Designing a minibinder against VF530

The target is the DNA-binding protein VF530. Its binding site spans several helices and loops, mixing aromatic side chains with charged ones.

Target sequence: MMTEEERIELQKNNPLHGLKMETMLQELVDFYGWDILDAAMRFNCFHTKPTIASSVKYLKKTDWAREKVENFYLYRFKRMPRASEEEYQLPPRARTFRHGLEPKEPMELTVESILKSQAKAASAHKARSSGQNKNRRRPRD

Starting binder, 68 residues: QERLLTAEEFEEILEEASEAFVDFDAAGFRAEVAEALRSGELDPAKLTSRVVRILMDRVHYPLDFPDQ

The predicted pose of the binder on its target:
């Protein structure tokens, strides 16, 4: 549907566009600190003797880890709109955003709020996994 | 499009996760994948490494999607 030229233009609206990994991580660390980033993403490089240099080195080698941090940057730090299921399959830097869309202020997070969210998500997922999905969770035609 | 994930590739993903994350529960994640396949939440015909990593992010820490 979208032309390649149009896609390229809309990628310029992505907050990650042209953003160096070092700068991305520095912004996250400046706002949240290592303790919150560790709690949110649970990477060893954020937990044990964390530095920008060591974390960037790891993220440059490990695509999925980099993308997890990039997703966090987009959806928690910049609070961009949720990607469609199709867009979410793309690497975070390849995603497009409509013209005129502005990033929002970063989501305020604490270690406590993150742990609560993780526990809530685990409980909801466990209920689904135990066969207590109530059948109403699946779309009906 | 991404290629379908082999069993060997799946195990490599779990190994990488165990090394990358502080407290990754590989056995628990295997159970989650098995249950998702059984329930139809995951389509085995579309099971790629990216789909597995998306599920892993959702189970491990579900902050990737904005509330909306």
């Amino acid at each position: 549907m979208m032309t390649e030229e149009e896609r390229i233009e809309l990628q310029k609206n992505n907050p990650l566009h042209g953003l160096k990994m070092e700068t991305m991580l520095q912004e996250l660390v400046d706002f949240y600190g290592w303790d919150i980033l560790d709690a949110a993403m649970r990477f060893n490089c954020f937990h044990t003797k964390p530095t920008i240099a060591s974390s960037v080195k790891y993220l440059k080698k490990t695509d999925w880890a980099r993308e997890k941090v990039e997703n966090f940057y987009l959806y928690r730090f910049k609070r961009m709109p949720r990607a469609s299921e199709e867009e979410y399959q793309l690497p975070p830097r390849a995603r497009t955003f409509r013209h005129g869309l502005e990033p929002k202020e970063p989501m305020e997070l604490t270690v406590e709020s993150i742990l609560k969210s993780q526990a809530k998500a685990a409980s909801a997922h466990k209920a689904r996994s135990s066969g207590q999905n109530k059948n109403r969770r699946r779309p009906r035609d | 499009q991404e290629r379908l994930l082999t069993a060997e590739e799946f195990e490599e993903i779990l190994e990488e996760a165990s090394e990358a994350f502080v407290d990754f529960d590989a056995a628990g994640f295997r159970a989650e994948v098995a249950e998702a396949l059984r329930s139809g939440e995951l389509d085995p015909a579309k099971l790629t490494s990216r789909v597995v990593r998306i599920l892993m992010d959702r189970v491990h820490y579900p902050l990737d999607f904005p509330d909306q």

All structures and binding effects here are computed predictions, not experimental measurements. Each mutant is built on the incumbent, the best design so far, and compared with it. Mutations are always in the binder.

1. Problem: What do Ala17Leu, Asp23Arg and Asp64Tyr do? Solution: They are predicted to impair binding, and no reliable pose emerges. Originally, Asp23 forms a salt bridge with target Arg42, and Asp64 hydrogen-bonds to target Tyr88. Placing arginine opposite arginine may cause repulsion, though that mutation is not tested alone.

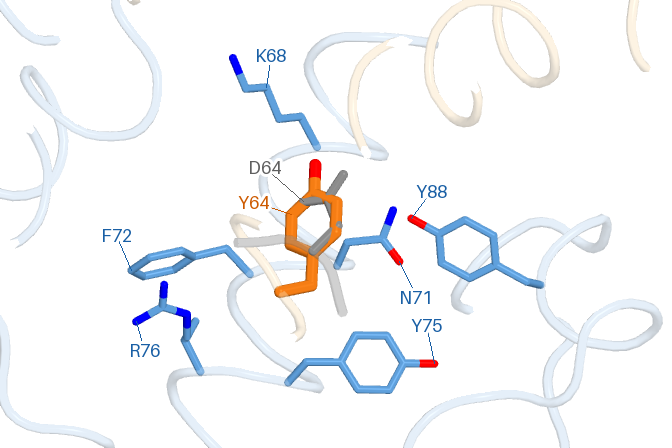
Asp64Tyr near target Lys68 and Tyr88, with the old side chain gray, the new one orange and target residues blue. These views use one predicted model apiece and draw its polar contacts as dashes; the text follows the consensus of the predictions, so the two can differ.

2. Problem: How about Phe21Tyr, Arg50Tyr, Tyr61Val and Pro66Phe? Solution: This mutant scores below the starting design, and its placement is uncertain. Tyrosine cannot reproduce Arg50's salt bridge with target Glu67, and an added hydroxyl might disturb Phe21's packing against target Phe43 and Trp64.

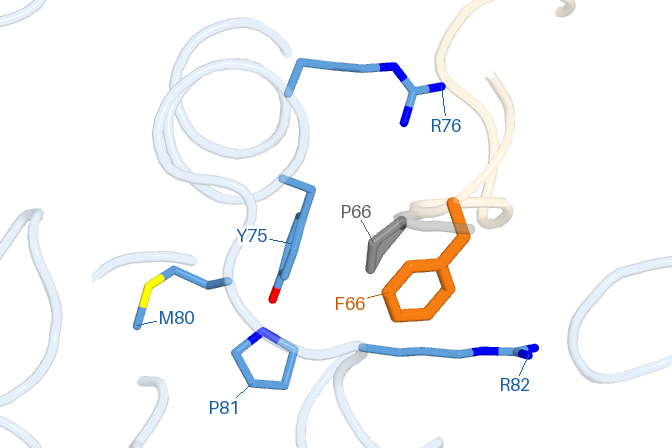
Pro66Phe beside target Tyr75, Arg76 and Arg82.

3. Problem: What follows from Ala20Met, Leu63Phe and Asp67Gly? Solution: The modelled interface improves, making this the incumbent. Met20 keeps a backbone hydrogen bond to target Asn44 and extends its packing from target Trp64 to Phe43, Tyr58 and Ala65. Phe63 reaches target Phe72, Leu109 and Ile114, while Gly67 gives up only a glancing contact. Both larger side chains plausibly help by burying hydrophobic surface.

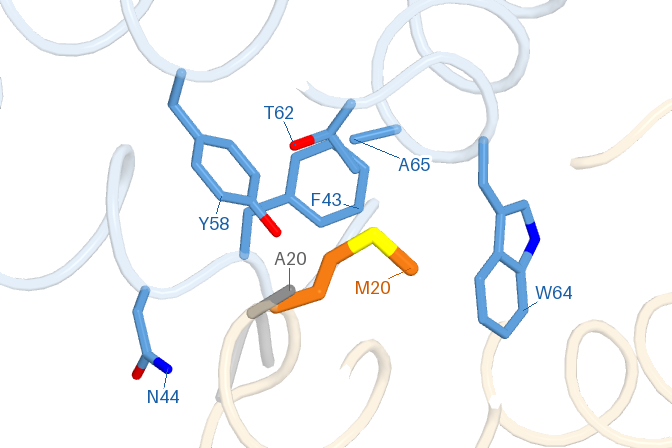
Ala20Met among target Phe43, Tyr58, Trp64 and Ala65.

4. Problem: How does Met20Tyr fare alone? Solution: It is predicted to weaken binding. Tyrosine keeps methionine's partners, adds target Thr62 and hydrogen-bonds to the backbone of target Tyr58. However, the binder shifts, and its Ile13 leaves target Trp64. The rigid ring may fit only at its neighbors' expense.

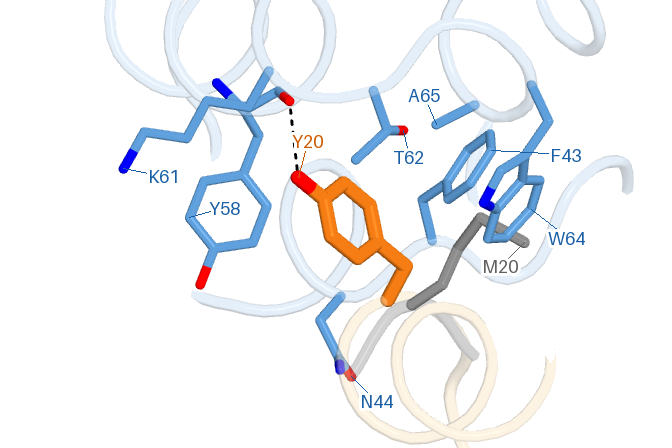
Met20Tyr with target Tyr58, Thr62 and Trp64.

5. Problem: What happens with Glu16Val, Arg50Met, Phe65Ser and Gln68Trp? Solution: The set is predicted to be damaging, and it yields no dependable pose. In the incumbent, Arg50 hydrogen-bonds to the backbone of target Tyr88, and Phe65 rests against the same residue. Methionine and serine are probably poor substitutes in those roles.

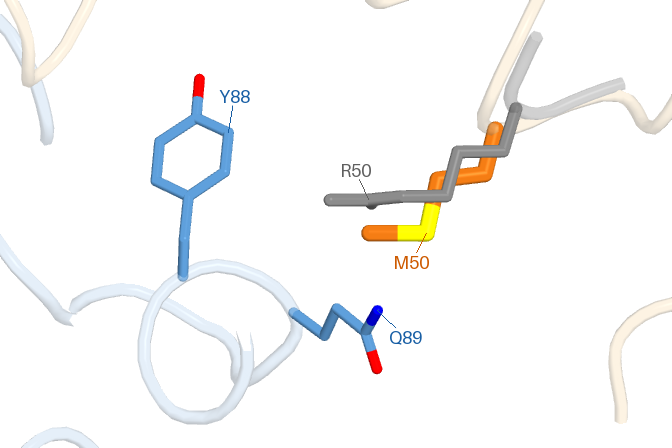
Arg50Met beside target Tyr88 and Gln89.

6. Problem: What is the effect of Met56Trp, His60Gln and Pro62Tyr? Solution: The modelled interface deteriorates. Trp56 still meets target Trp64, Gln60 loses a faint contact with target Arg42, and Tyr62 trades target Gln118 for Arg76 and Ser117. Binder Phe21 loses its backbone hydrogen bond to target Asn44, though these changes offer no clear explanation.

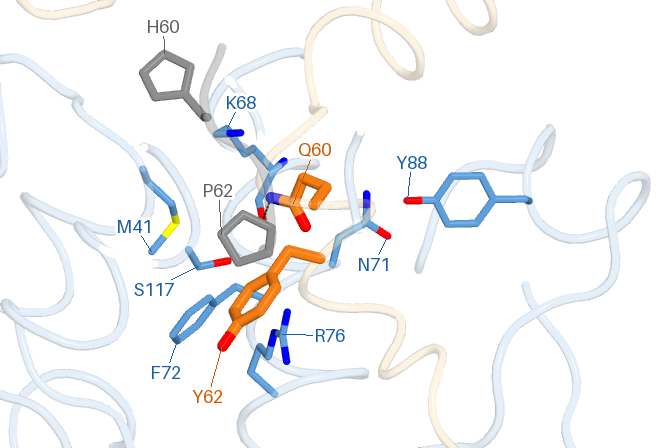
Pro62Tyr and His60Gln with target Met41, Arg76 and Ser117.

7. Problem: Where do Asp64Asn and Pro66Ile lead? Solution: They are predicted to strengthen binding, and both are kept. Asn64 replaces a salt bridge to target Lys68 with a hydrogen bond and also touches target Met41. Ile66 lies against target Tyr75, whereas proline met target Tyr88. The new packing may outweigh the lost charge pair.

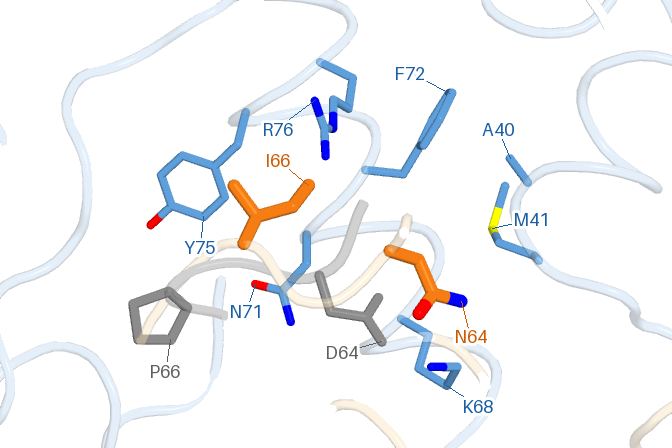
Pro66Ile and Asp64Asn near target Met41, Lys68 and Tyr75.

8. Problem: What about Glu16Met, Ala17Met, Arg50Lys and Arg53Trp? Solution: This mutant scores far below the incumbent. Trp53 adds a backbone hydrogen bond to target Trp64, but binder positions 13, 16, 17 and 20 all lose their packing against it. Lys50 only grazes target Gln89 and lacks arginine's bonds to target Glu67 and Tyr88, suggesting that positive charge alone is insufficient.

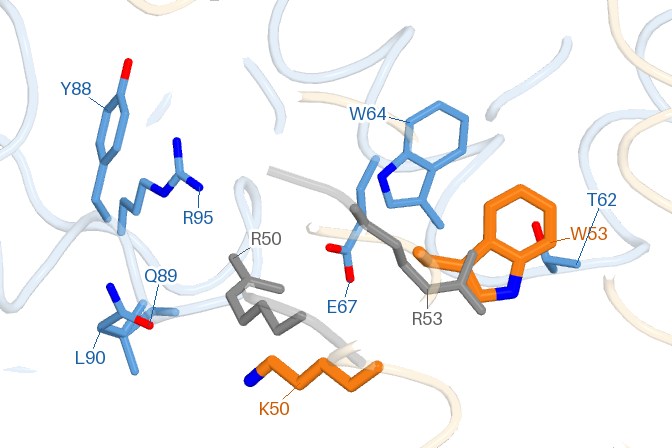
Arg50Lys and Arg53Trp with target Trp64, Glu67 and Gln89.

9. Problem: How do Gln1Ser, Ile13Val, Glu16Ala and Gly67Asp perform? Solution: They are predicted to impair binding severely. Previously, Ile13 and Glu16 lean on target Trp64, Gly67 brushes target Tyr88, and Gln1 has no lasting partner. Without a trustworthy pose for the mutant, the cause remains unclear.

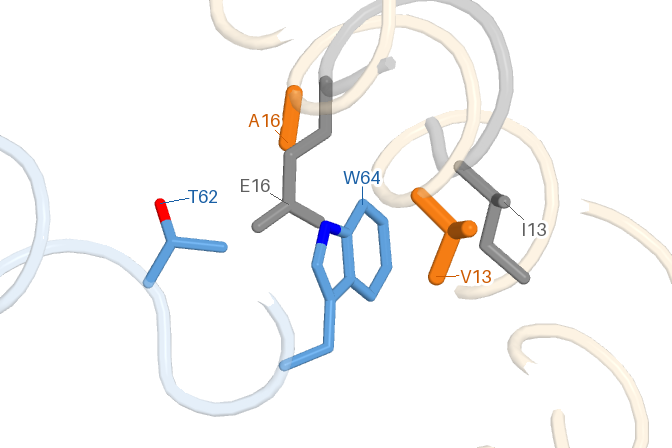
Glu16Ala and Ile13Val beside target Thr62 and Trp64.

10. Problem: What does Ser18Arg do by itself? Solution: It scores below the incumbent. Either side chain only skims target Asn44, so local contacts do not explain the result. Farther away, binder Phe65 moves from target Tyr88 to Met41 and Phe72, suggesting an indirect effect.

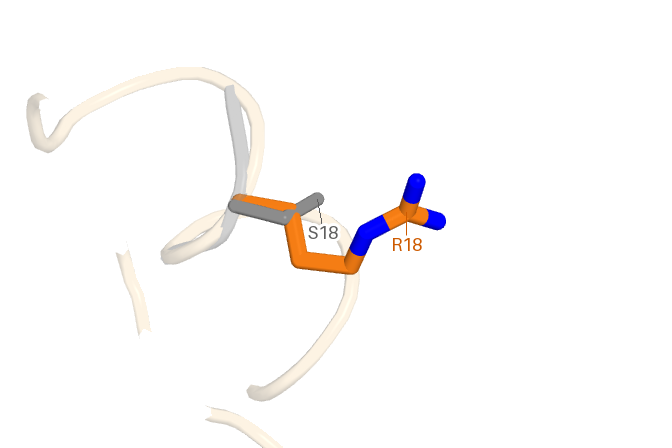
Ser18Arg, with no target residue close enough to draw.

11. Problem: What comes of Glu16Asp, Arg50Phe, Tyr61Lys and Phe63Ile? Solution: Predicted binding weakens sharply, and the binder cannot be placed reliably. Phenylalanine cannot keep Arg50's salt bridge, lysine brings positive charge where Tyr61 meets target Arg42, and isoleucine may underfill Phe63's broad pocket. Any of these could contribute.

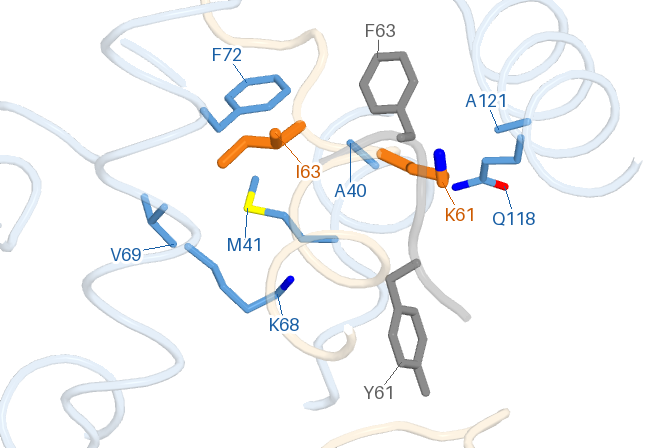
Phe63Ile and Tyr61Lys, laid onto the incumbent's pose, near target Ala40, Phe72 and Gln118.

12. Problem: How do Met20His, Asn64Phe and Phe65Leu compare? Solution: They are predicted to be highly damaging, leaving the pose unresolved. Histidine may be too polar for Met20's hydrophobic pocket. Phenylalanine lacks the amide Asn64 offers target Lys68, and leucine removes the ring that meets target Tyr88.

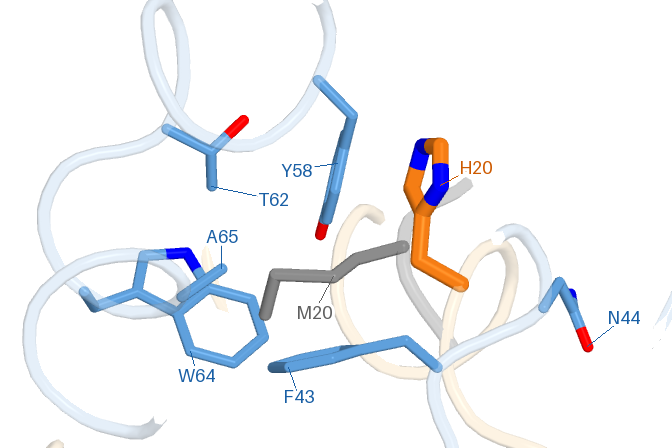
Met20His among target Phe43, Tyr58 and Trp64.

13. Problem: What results from Met20Ile, Glu35Arg, Asn64Asp and Ile66Pro? Solution: The modelled interface deteriorates greatly, although Arg35 gains contact with target Ser129. Ile20 picks up target Thr62 but loses target Tyr58 and Trp64, perhaps because it is shorter and branched. The mutant also undoes the favorable pair from mutant 7, with Asp64 losing hold of target Met41 and Lys68.

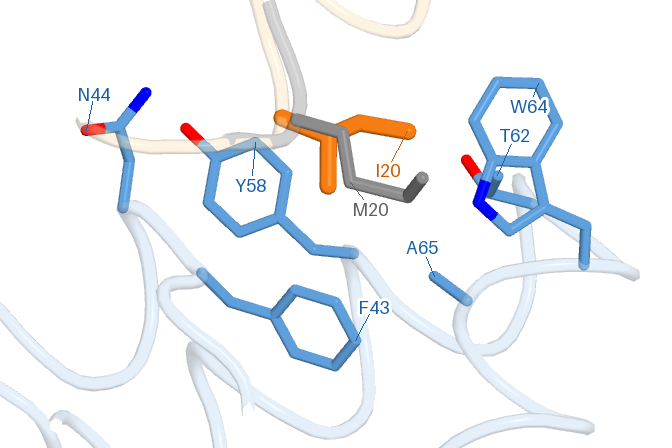
Met20Ile with target Phe43, Tyr58, Thr62 and Trp64.

14. Problem: What do Ile13Val, Glu16Ala, Lys46Arg and Val51Arg bring? Solution: They are predicted to improve binding, and this mutant becomes the incumbent. Val13 and Ala16 still contact target Trp64. From previously unengaged positions, Arg51 reaches target Gln89 and Arg46 grazes target Glu86. Mutant 9 shares the first two mutations, so the accompanying changes apparently decide the outcome.

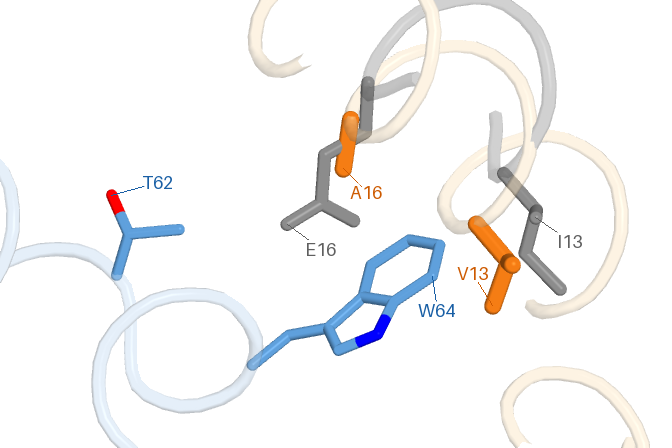
Glu16Ala and Ile13Val near target Thr62 and Trp64.

15. Problem: What happens with Phe21Asp and Arg50Gln? Solution: The pair scores far below the incumbent. Asp21 gains a salt bridge to target Arg42 but abandons target Phe43, Trp64 and Lys68, and binder Val22 loses its backbone hydrogen bond to that arginine. Gln50 forfeits the salt bridge to target Glu67. The new charge pair seemingly cannot repay these losses.

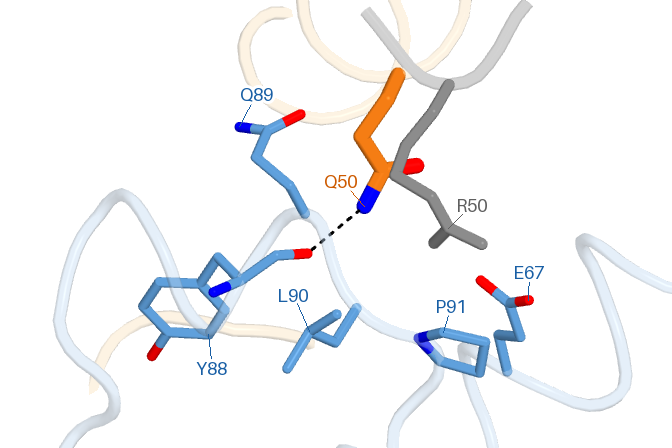
Arg50Gln beside target Glu67, Tyr88 and Gln89.

16. Problem: How does Met56Leu fare? Solution: It is predicted to weaken binding. Both side chains touch target Trp64, but contacts elsewhere disappear, including binder Phe63's with target Gln118. Branched leucine may seat the helix differently from flexible methionine.

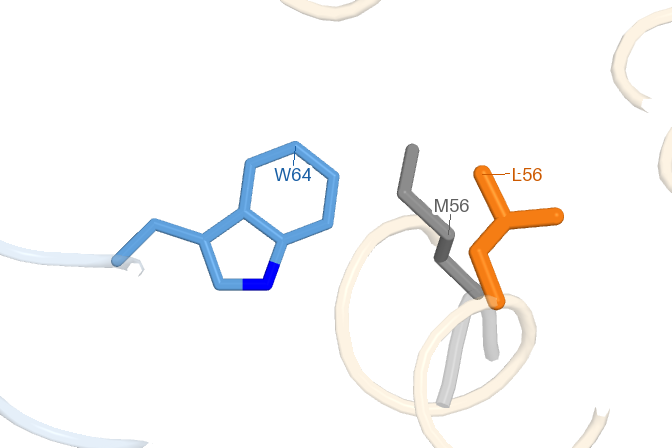
Met56Leu next to target Trp64.

17. Problem: What does Leu55Phe do? Solution: It is predicted to be advantageous and is kept. Neither side chain consistently touches the target. Binder Ile66 gains a backbone hydrogen bond to target Asn71, while other contacts lapse, including binder Phe21's with target Trp64. The contacts do not settle the cause, which might be altered packing within the binder.

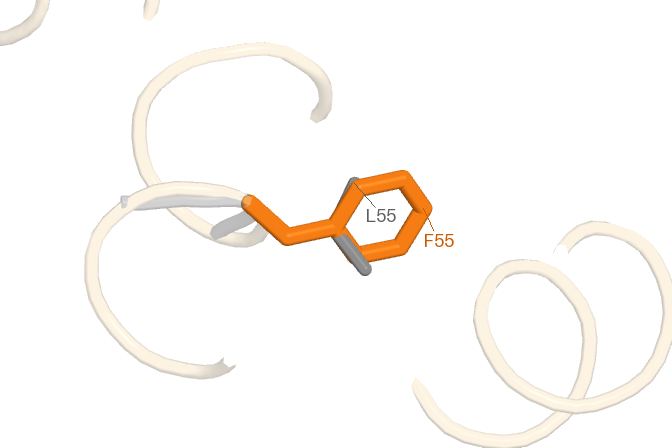
Leu55Phe, with no target residue near enough to show.

Mutant 17 is the best design overall, scoring far above the start with a confidently predicted interface. It carries Ile13Val, Glu16Ala, Ala20Met, Lys46Arg, Val51Arg, Leu55Phe, Leu63Phe, Asp64Asn, Pro66Ile and Asp67Gly.

Final sequence: QERLLTAEEFEEVLEAASEMFVDFDAAGFRAEVAEALRSGELDPARLTSRRVRIFMDRVHYPFNFIGQ

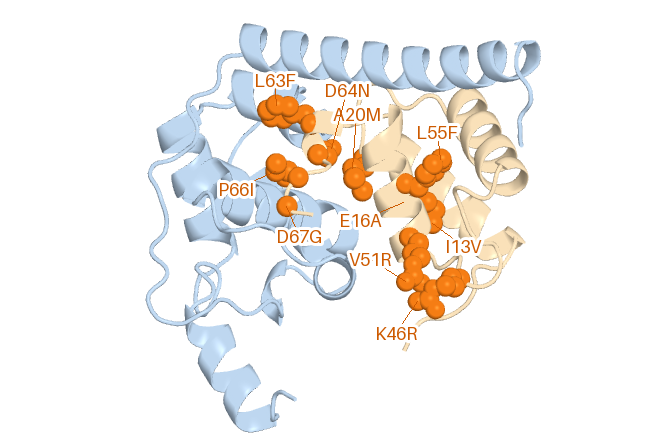
The final complex, with the target pale blue, the binder pale orange and side chains that differ from the start as orange spheres.

What does VF530 want from a binder? The predictions favor hydrophobic anchors: flexible methionine at binder position 20, among target Phe43, Tyr58 and Trp64, and phenylalanine at 63, against target Leu109 and Ile114. Binder Phe21 and Phe65 add aromatic packing, small nonpolar residues at 13, 16 and 17 line target Trp64, and the backbone from 19 to 22 hydrogen-bonds to target Arg42 and Asn44.

Around these anchors, the favored design pairs binder Asp23, Arg50 and Asp57 with target Arg42, Glu67 and Lys68, respectively. The predictions also prefer binder Phe55 and Met56, and Asn64 together with Ile66. They disfavor tyrosine at 20, arginine at 18 and leucine at 56. Every mutant replacing binder Phe21, Arg50 or Phe65 also scores lower, so those swaps look best avoided, although none is tested alone.